# Fitting a minibinder to a bacterial VOC family protein

A methionine sits in a loop of our target, a bacterial VOC family protein, offering a greasy side chain between a proline and an aspartate. That loop forms part of the site for an 88-residue, four-helix minibinder.

Target sequence: MNRKEQEQPWVTEKWGWKYHHLGIPTTNVMPDERYLPQFKFYVSGFPESPFGIEWMRFEDDSPMHELIKTVPHLAFEVENLDEELNKHAFEILTAPNSPMDQVRVAMIKHNGAPIELIEFRQKKS

Starting binder: LSKAAKEFRAANAGLDLSDEELEKARDFINDFLEEHGGEGIKLSNKEFDKLVADAIKAARKKFPGLSEKKLKDVESMVHLRAHFYRLR

Predicted complex (target, then binder):
């Protein structure tokens, strides 16, 4: 079954995922980029983008998955990462992990493109 | 350790911080960002750069007993945590 021409993507319309950003790899040094030392890449653009575009410029030895360094990825916020991964037969690129205590992420692959799922959590008091 | 704590430690395994040092730095940085960061996504890039610089300065004052190498790891934590704070 195919989507209707004017239908929004099923992940947002039917599954309740919220679009977060489009991450695009670049080799260009971008204005106002910020370095993430633990991941060895520079990010830019997202805060000023009405479209949610995040540019990513990787150092050669960045530990990020090769597909993330070379192919644009869509990222979606999900309420429960484990639950979404259990509901669907996704191809997993990067298993769930917490880059920081208030965030869990996973990467899946769809039609050769990486998709990021992000769960934001509140810190326990 | 809880599942989240294990994942967090594993993701930060490259940092030269003990578990206690990591947790204390995490808590301090989180508290600083909540107190001073406002609505992170609404900050200009200049305001955000100042927030990060101030957080780094404050963290270095909070943990004066750490080696310079360990303080650089805490600074790396500031960059990553501020990044995600802004994305929320």
């Amino acid at each position: 079954m195919n989507r209707k021409e004017q239908e929004q993507p099923w992940v947002t319309e039917k599954w309740g995922w919220k679009y977060h950003h489009l991450g695009i790899p670049t080799t260009n040094v971008m204005p106002d980029e910020r370095y993430l030392p633990q991941f060895k890449f520079y990010v830019s653009g997202f805060p000023e983008s009405p479209f949610g575009i995040e540019w990513m410029r990787f150092e050669d030895d960045s530990p990020m998955h090769e597909l993330i360094k070379t192919v644009p990825h869509l990222a979606f916020e999900v309420e429960n990462l484990d639950e979404e991964l259990n509901k669907h037969a996704f191809e997993i690129l990067t298993a769930p992990n917490s880059p920081m205590d208030q965030v869990r992420v996973a990467m899946i692959k769809h039609n050769g493109a990486p998709i990021e799922l992000i769960e934001f959590r509140q810190k326990k008091s | 350790l809880s599942k989240a704590a294990k994942e967090f430690r594993a993701a930060n395994a490259g940092l030269d911080l003990s578990d206690e040092e990591l947790e204390k730095a995490r808590d301090f940085i989180n508290d600083f960002l909540e107190e001073h960061g406002g609505e992170g996504i609404k900050l200009s890039n200049k305001e955000f750069d100042k927030l990060v610089a101030d957080a780094i300065k404050a963290a270095r004052k909070k943990f004066p007993g750490l080696s310079e190498k360990k303080l650089k790891d805490v600074e790396s934590m500031v960059h990553l945590r501020a990044h995600f704070y802004r994305l929320r």

Every structure and outcome here is a computer prediction, and none is a laboratory measurement.

At the start, the binder's helix 4 spans the site, touching target residues from Leu36 and Phe46 to that methionine, Met100. Helices 1 and 2 meet the methionine's loop, while helix 3 lies by the target's Arg34. Each step applies script-chosen changes to the baseline, the best binder so far.

## Step 1: Glu7 to Ala, Phe48 to Ile

In helix 1, Glu7 hydrogen-bonds to the target's Ser98 and forms a salt bridge with its Arg104. In helix 3, Phe48 rests against target Arg34.

Predicted affinity is far lower, and both changes are dropped. The binder cannot be placed with confidence, so there are no new contacts to read. Losing the charge pair, the aromatic ring or both could be responsible.

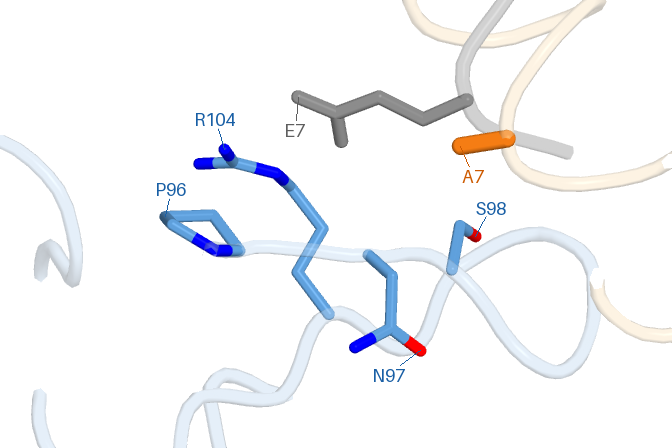
Binder Glu7 (gray) to Ala (orange), with target Pro96, Asn97, Ser98 and Arg104 in blue. Throughout, dashed lines are the polar contacts of just the one model drawn; the text counts only contacts that most of the models share.

## Step 2: Ala4 to Met, Asp49 to Glu

Ala4, in helix 1, only grazes target Ser98 and Arg121. Asp49, in helix 3, forms a salt bridge with target Arg34.

The design is inferior by the score, so the baseline stays. Met4 reaches target Asp101 and Arg121, but Glu49 has no steady partner. The lost salt bridge may outweigh the added packing.

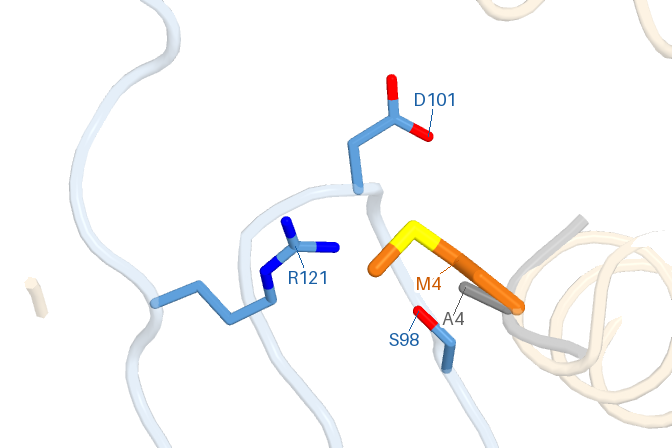
Binder Ala4 to Met, with target Ser98, Asp101 and Arg121.

## Step 3: Phe48 to Tyr, His83 to Tyr

Phe48 lies against target Arg34, and His83, in helix 4, covers target Leu36 and Val43.

Predicted affinity is about the same, and neither change is kept. Both tyrosines preserve the old packing, and Tyr83 adds a hydrogen bond to target Glu54. Swapping one ring for another seems tolerated, though the extra bond brings no evident gain.

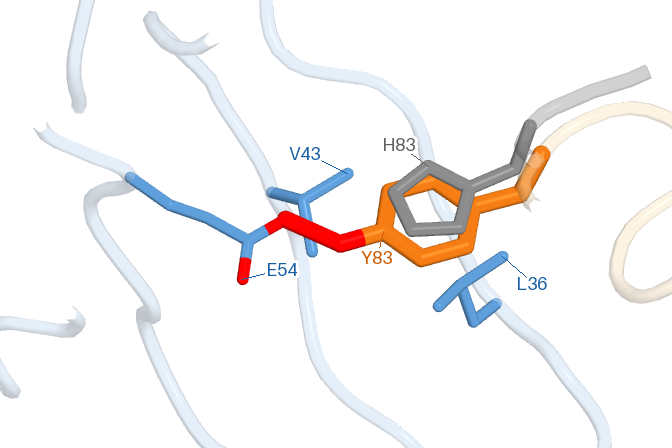
Binder His83 to Tyr, with target Leu36, Val43 and Glu54.

## Step 4: Asn12 to His, Phe48 to Tyr

Asn12, in helix 1, just brushes target Gln38 and Pro99. Phe48 still leans on target Arg34.

This design is more likely to bind, by the model, and becomes the baseline. His12 settles against target Pro99, while Tyr48 keeps the arginine contact. Since Tyr48 also appears in the neutral step 3, the histidine ring is the likelier contributor, although neither change is tested alone.

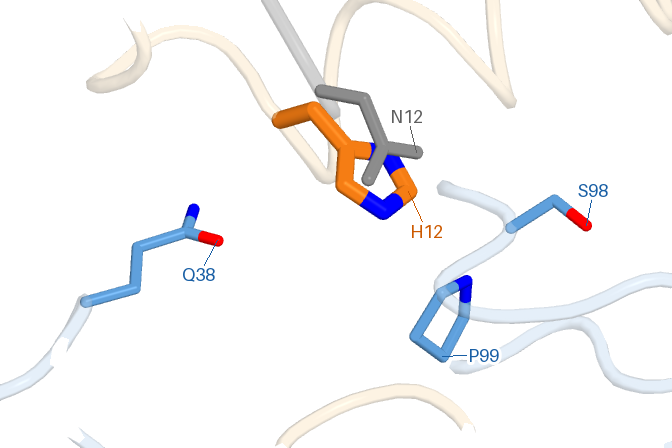
Binder Asn12 to His, with target Gln38, Ser98 and Pro99.

## Step 5: Lys3 to Asn, Asp73 to Asn

Lys3, in helix 1, forms a salt bridge with target Asp82 but also sits near the positively charged target Arg104. Asp73, in helix 4, has no lasting contact with the target.

Predicted affinity is higher, and both changes are carried forward. Neither asparagine holds on to the target. Relief of repulsion from Arg104 may be worth more than the salt bridge, but removing the binder's charge at 73 could also matter.

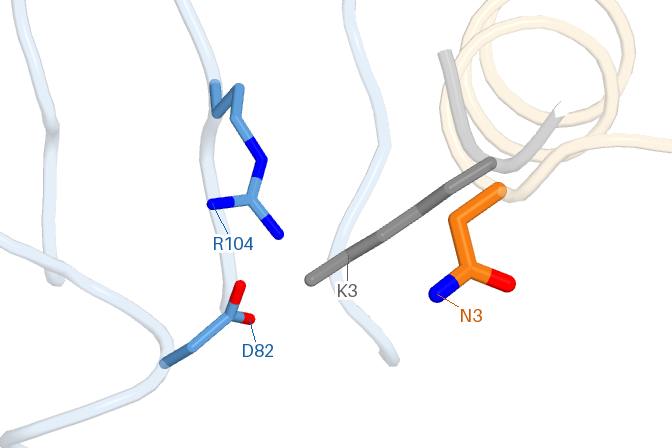
Binder Lys3 to Asn, with target Asp82 and Arg104.

## Step 6: Ala13 to Leu, Tyr48 to Glu

Ala13, in the loop after helix 1, hydrogen-bonds through its backbone to target Gln38. Tyr48 lies along target Arg34.

The pair is predicted to destabilize the complex and is discarded. Glu48 gains a salt bridge with that arginine, while Leu13 loses the backbone bond. A ring may suit the arginine's flat guanidinium group better than an opposite charge does, or the cost may lie in the binder's loop.

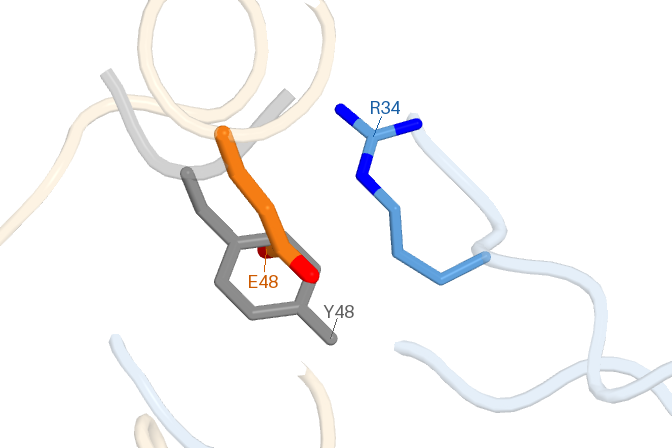
Binder Tyr48 to Glu, with target Arg34.

## Step 7: Phe8 to Tyr, Leu87 to Gln

In this baseline, Phe8 of helix 1 hardly reaches target Ser98. Leu87, at the end of helix 4, nestles against target His20 and Phe46.

By the model, the result is much less likely to bind, and the baseline stands. Tyr8 now touches target Ser98, Pro99 and Met100, and Gln87 keeps its neighbors while hydrogen-bonding to target His20 and Glu54. Those gains may not repay the cost of burying a polar amide among rings. Binder Glu7 also loses its backbone bond to target Ser98.

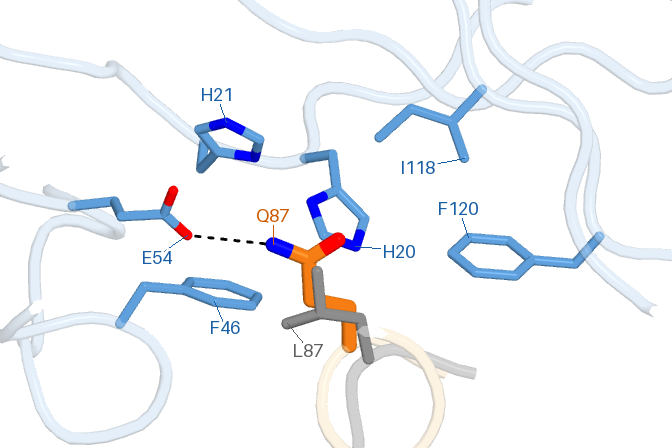
Binder Leu87 to Gln, with target residues including His20, Phe46, Glu54 and Phe120.

## Step 8: Ala11 to Asn, Arg88 to Leu

Ala11, in helix 1, fits against target Asn97, Ser98 and Pro99. The binder's terminal Arg88 touches target Met100, Val103 and Phe120, and hydrogen-bonds to Gln102 and the Asp101 backbone.

The design is far inferior by the score and is set aside. Asn11 makes hydrogen bonds to the target loop but loses Pro99, and Leu88 retains only target Phe120. Crowding at 11 and lost reach and polarity at 88 are both plausible causes.

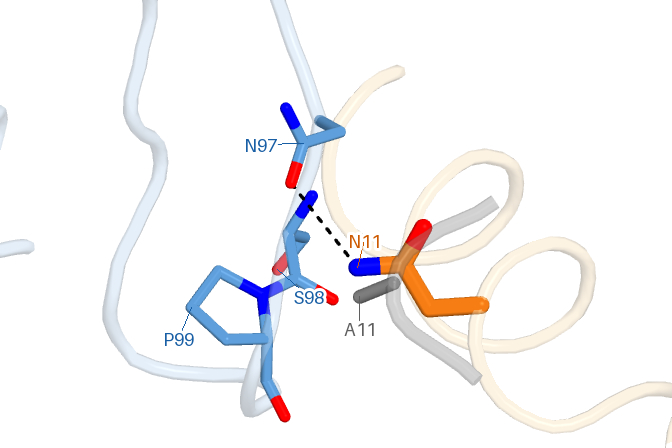
Binder Ala11 to Asn, with target Asn97, Ser98 and Pro99.

## Step 9: Arg81 to Met

From helix 4, Arg81 lies against the target's Met100, hydrogen-bonds to its Pro99 backbone and forms a salt bridge with its Asp101.

This single change is predicted to stabilize the complex and joins the baseline. Met81 keeps only the Met100 contact, while binder Phe8 gains packing against target Pro99 and Met100. A nonpolar side chain probably suits this patch because, unlike arginine, it pays little to shed water.

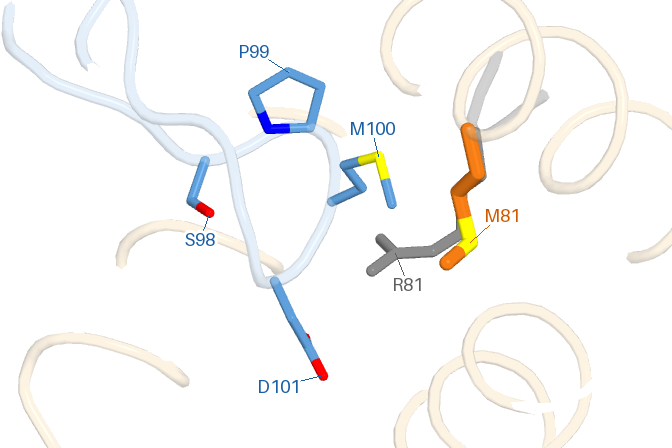
Binder Arg81 to Met, with target Ser98, Pro99, Met100 and Asp101.

## Step 10: His79 to Phe, Arg86 to Phe

Both positions are in helix 4. His79 rests on target Pro37. Arg86 touches the target's Pro47 and pairs with its Glu48, close to the like charge of its Arg34.

The score cannot separate this design from the baseline, which stays. Phe79 keeps the proline contact, and Phe86 has no steady partner. Lost attraction and relieved repulsion at 86 may roughly cancel.

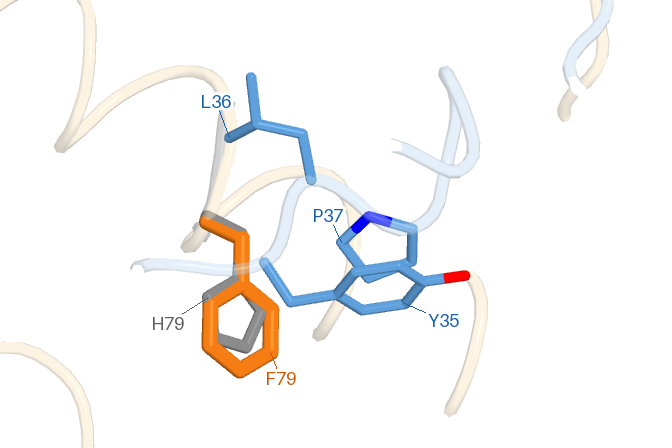
Binder His79 to Phe, with target Tyr35, Leu36 and Pro37.

## Step 11: Ala5 to Ser, Asn30 to Tyr

Ala5, in helix 1, makes no consistent target contact. Asn30, in helix 2, touches the target's Asp101 and hydrogen-bonds to its Gln102.

Predicted affinity is essentially unchanged, so neither change is adopted. Ser5 stays out of contact, while Tyr30 keeps both interactions and adds target Met100. Binder Phe84 loses that same methionine, so the new packing may simply replace the old.

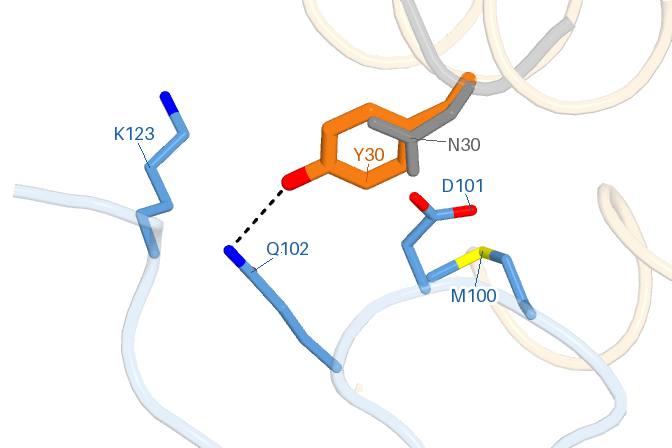
Binder Asn30 to Tyr, with target Met100, Asp101, Gln102 and Lys123.

## Step 12: Gly38 to Trp, His83 to Ile

Gly38 lies in a binder loop without a steady target partner. His83 sits over target Leu36 and Val43.

The design is less likely to bind, by the model, and is dropped. Trp38 finds no partner either, and Ile83 touches target Arg34 and Leu36 but misses Val43. Given that tyrosine is tolerated in step 3, position 83 may prefer a ring. Replacing a flexible glycine could also strain the loop.

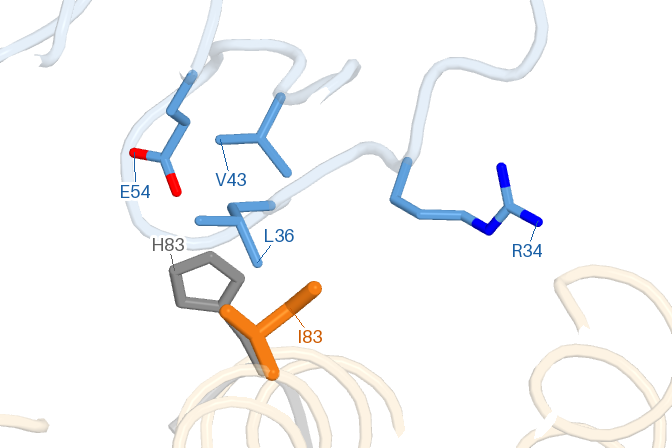
Binder His83 to Ile, with target Arg34, Leu36, Val43 and Glu54.

## Step 13: His12 to Val, Ser76 to His

His12 now presses on target Pro99 and hydrogen-bonds to its backbone and to target Gln38. Ser76, in helix 4, touches target Pro37 and makes a backbone hydrogen bond to the same glutamine.

Predicted affinity is lower, leaving the baseline in place. Val12 has only a backbone bond to Gln38, and His76 touches only Pro37. The loss of the ring against Pro99 fits the reading of step 4, though either change could contribute.

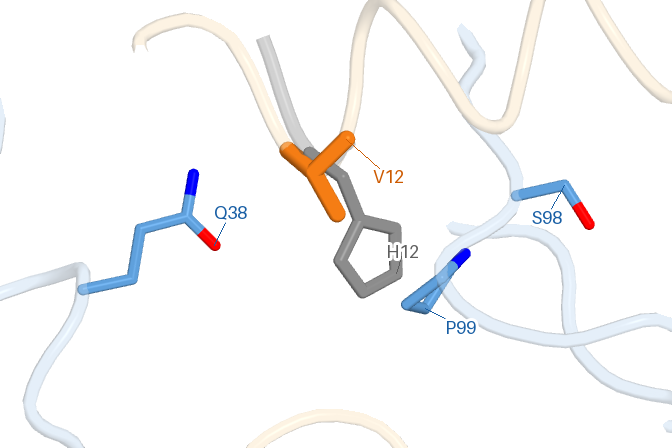
Binder His12 to Val, with target Gln38, Ser98 and Pro99.

## Step 14: Ala11 to Leu, Arg88 to Val

Ala11 tucks against target Asn97, Ser98 and Pro99, while Arg88 lies across target Gln102, Val103 and Phe120.

These changes are predicted to destabilize the complex greatly and are not kept. Leu11 shifts to target Phe39 and Pro99, and Val88 reaches only target Phe120. Binder Glu7 and His12 both lose hydrogen bonds to the target loop's backbone, suggesting that bulk at 11 wedges helix 1 away.

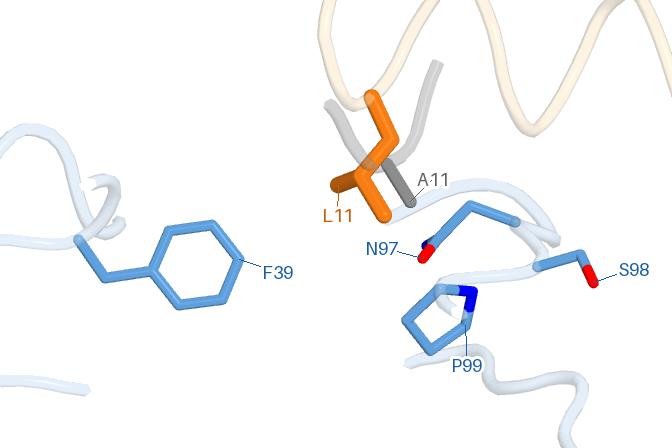
Binder Ala11 to Leu, with target Phe39, Asn97, Ser98 and Pro99.

## Step 15: Ala11 to Leu, Leu80 to Tyr

Ala11 again starts against target residues 97 to 99. Leu80, in helix 4, contacts target Phe39 and Pro99.

By the score, this pair is inferior, and the baseline holds. Tyr80 keeps both partners, but Leu11 touches only target Asn97, and binder Glu7 again loses its backbone bond. Crowding at 11 remains a likely cause. The milder drop hints that losing Arg88 adds to the damage in steps 8 and 14.

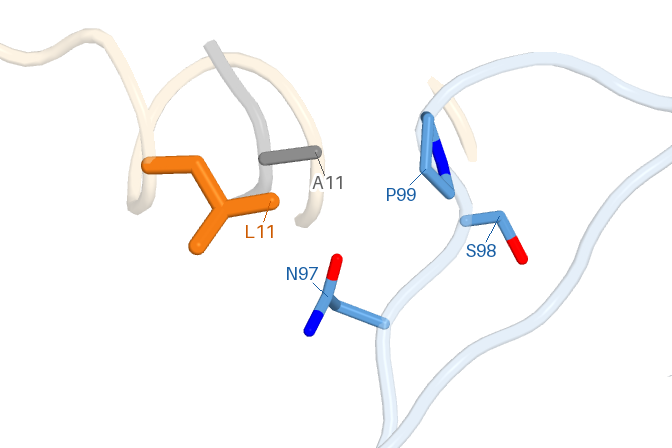
Binder Ala11 to Leu, with target Asn97, Ser98 and Pro99.

## Step 16: Glu7 to Ser, Asn30 to His

Glu7 runs along target Pro96, Asn97 and Ser98, bonds backbone to backbone with that serine, and forms salt bridges with target Arg104 and Arg121. Asn30 meets target Asp101 and Gln102.

Predicted affinity is lower, and the changes are dropped. His30 preserves the asparagine's contacts. Ser7 keeps the backbone bond but gives up the packing and salt bridges, which is the likelier cost and agrees with step 1.

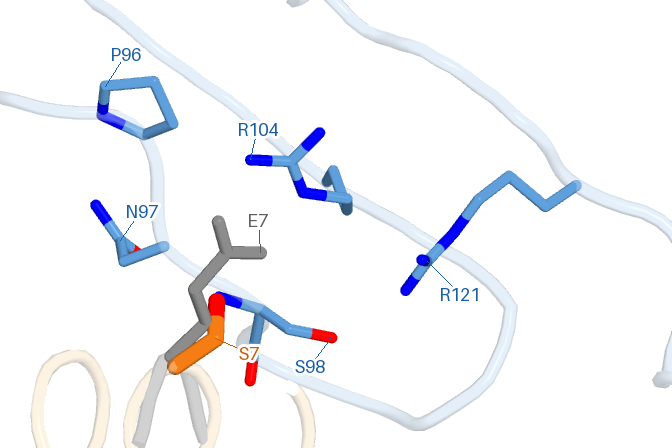
Binder Glu7 to Ser, with target Pro96, Asn97, Ser98, Arg104 and Arg121.

## The resulting design

The best design is the baseline from step 9, carrying Lys3 to Asn, Asn12 to His, Phe48 to Tyr, Asp73 to Asn and Arg81 to Met. Its predicted affinity is far higher than the starting binder's, and its interface is modelled with confidence.

Final binder: LSNAAKEFRAAHAGLDLSDEELEKARDFINDFLEEHGGEGIKLSNKEYDKLVADAIKAARKKFPGLSEKKLKNVESMVHLMAHFYRLR

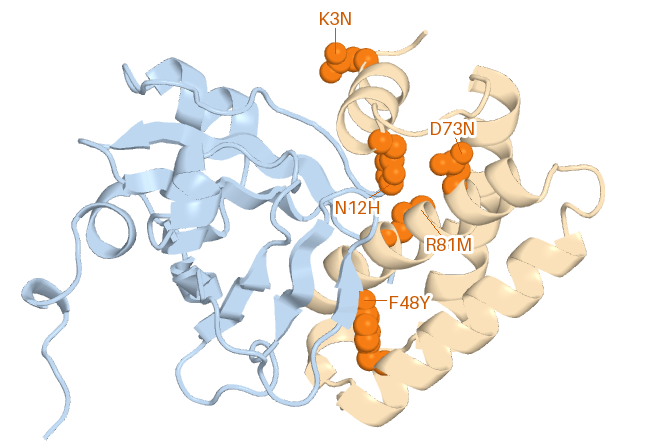
The final complex, with the target pale blue, the binder pale orange and side chains that differ from the start as orange spheres.

## What this target wants

The predictions favor a close fit to the target loop from Pro96 to Gln102. On the binder, that means glutamate at 7 to reach target Arg104 and Arg121, a small alanine at 11, and histidine at 12 against target Pro99. Around the target's Pro99 and Met100 they favor nonpolar company, supplied by binder Phe8, Leu80, Met81 and Phe84. Only Met81 is tested in isolation, so the other preferences are inferred from paired changes and contacts.

Elsewhere, the favored binder has an aromatic ring at 48 against target Arg34, a ring at 83 over target Leu36 and Val43, leucine at 87 by target His20 and Phe46, and a long arginine at 88 across target Gln102, Val103 and Phe120. Binder positions 30, 79 and 86 look more forgiving.

In the binder, the predictions argue against bulk at 11, a polar side chain at 87, shorter uncharged residues at 7 or 88, and perhaps a positive charge at 3. They also argue against trading snug nonpolar packing for an extra hydrogen bond or salt bridge.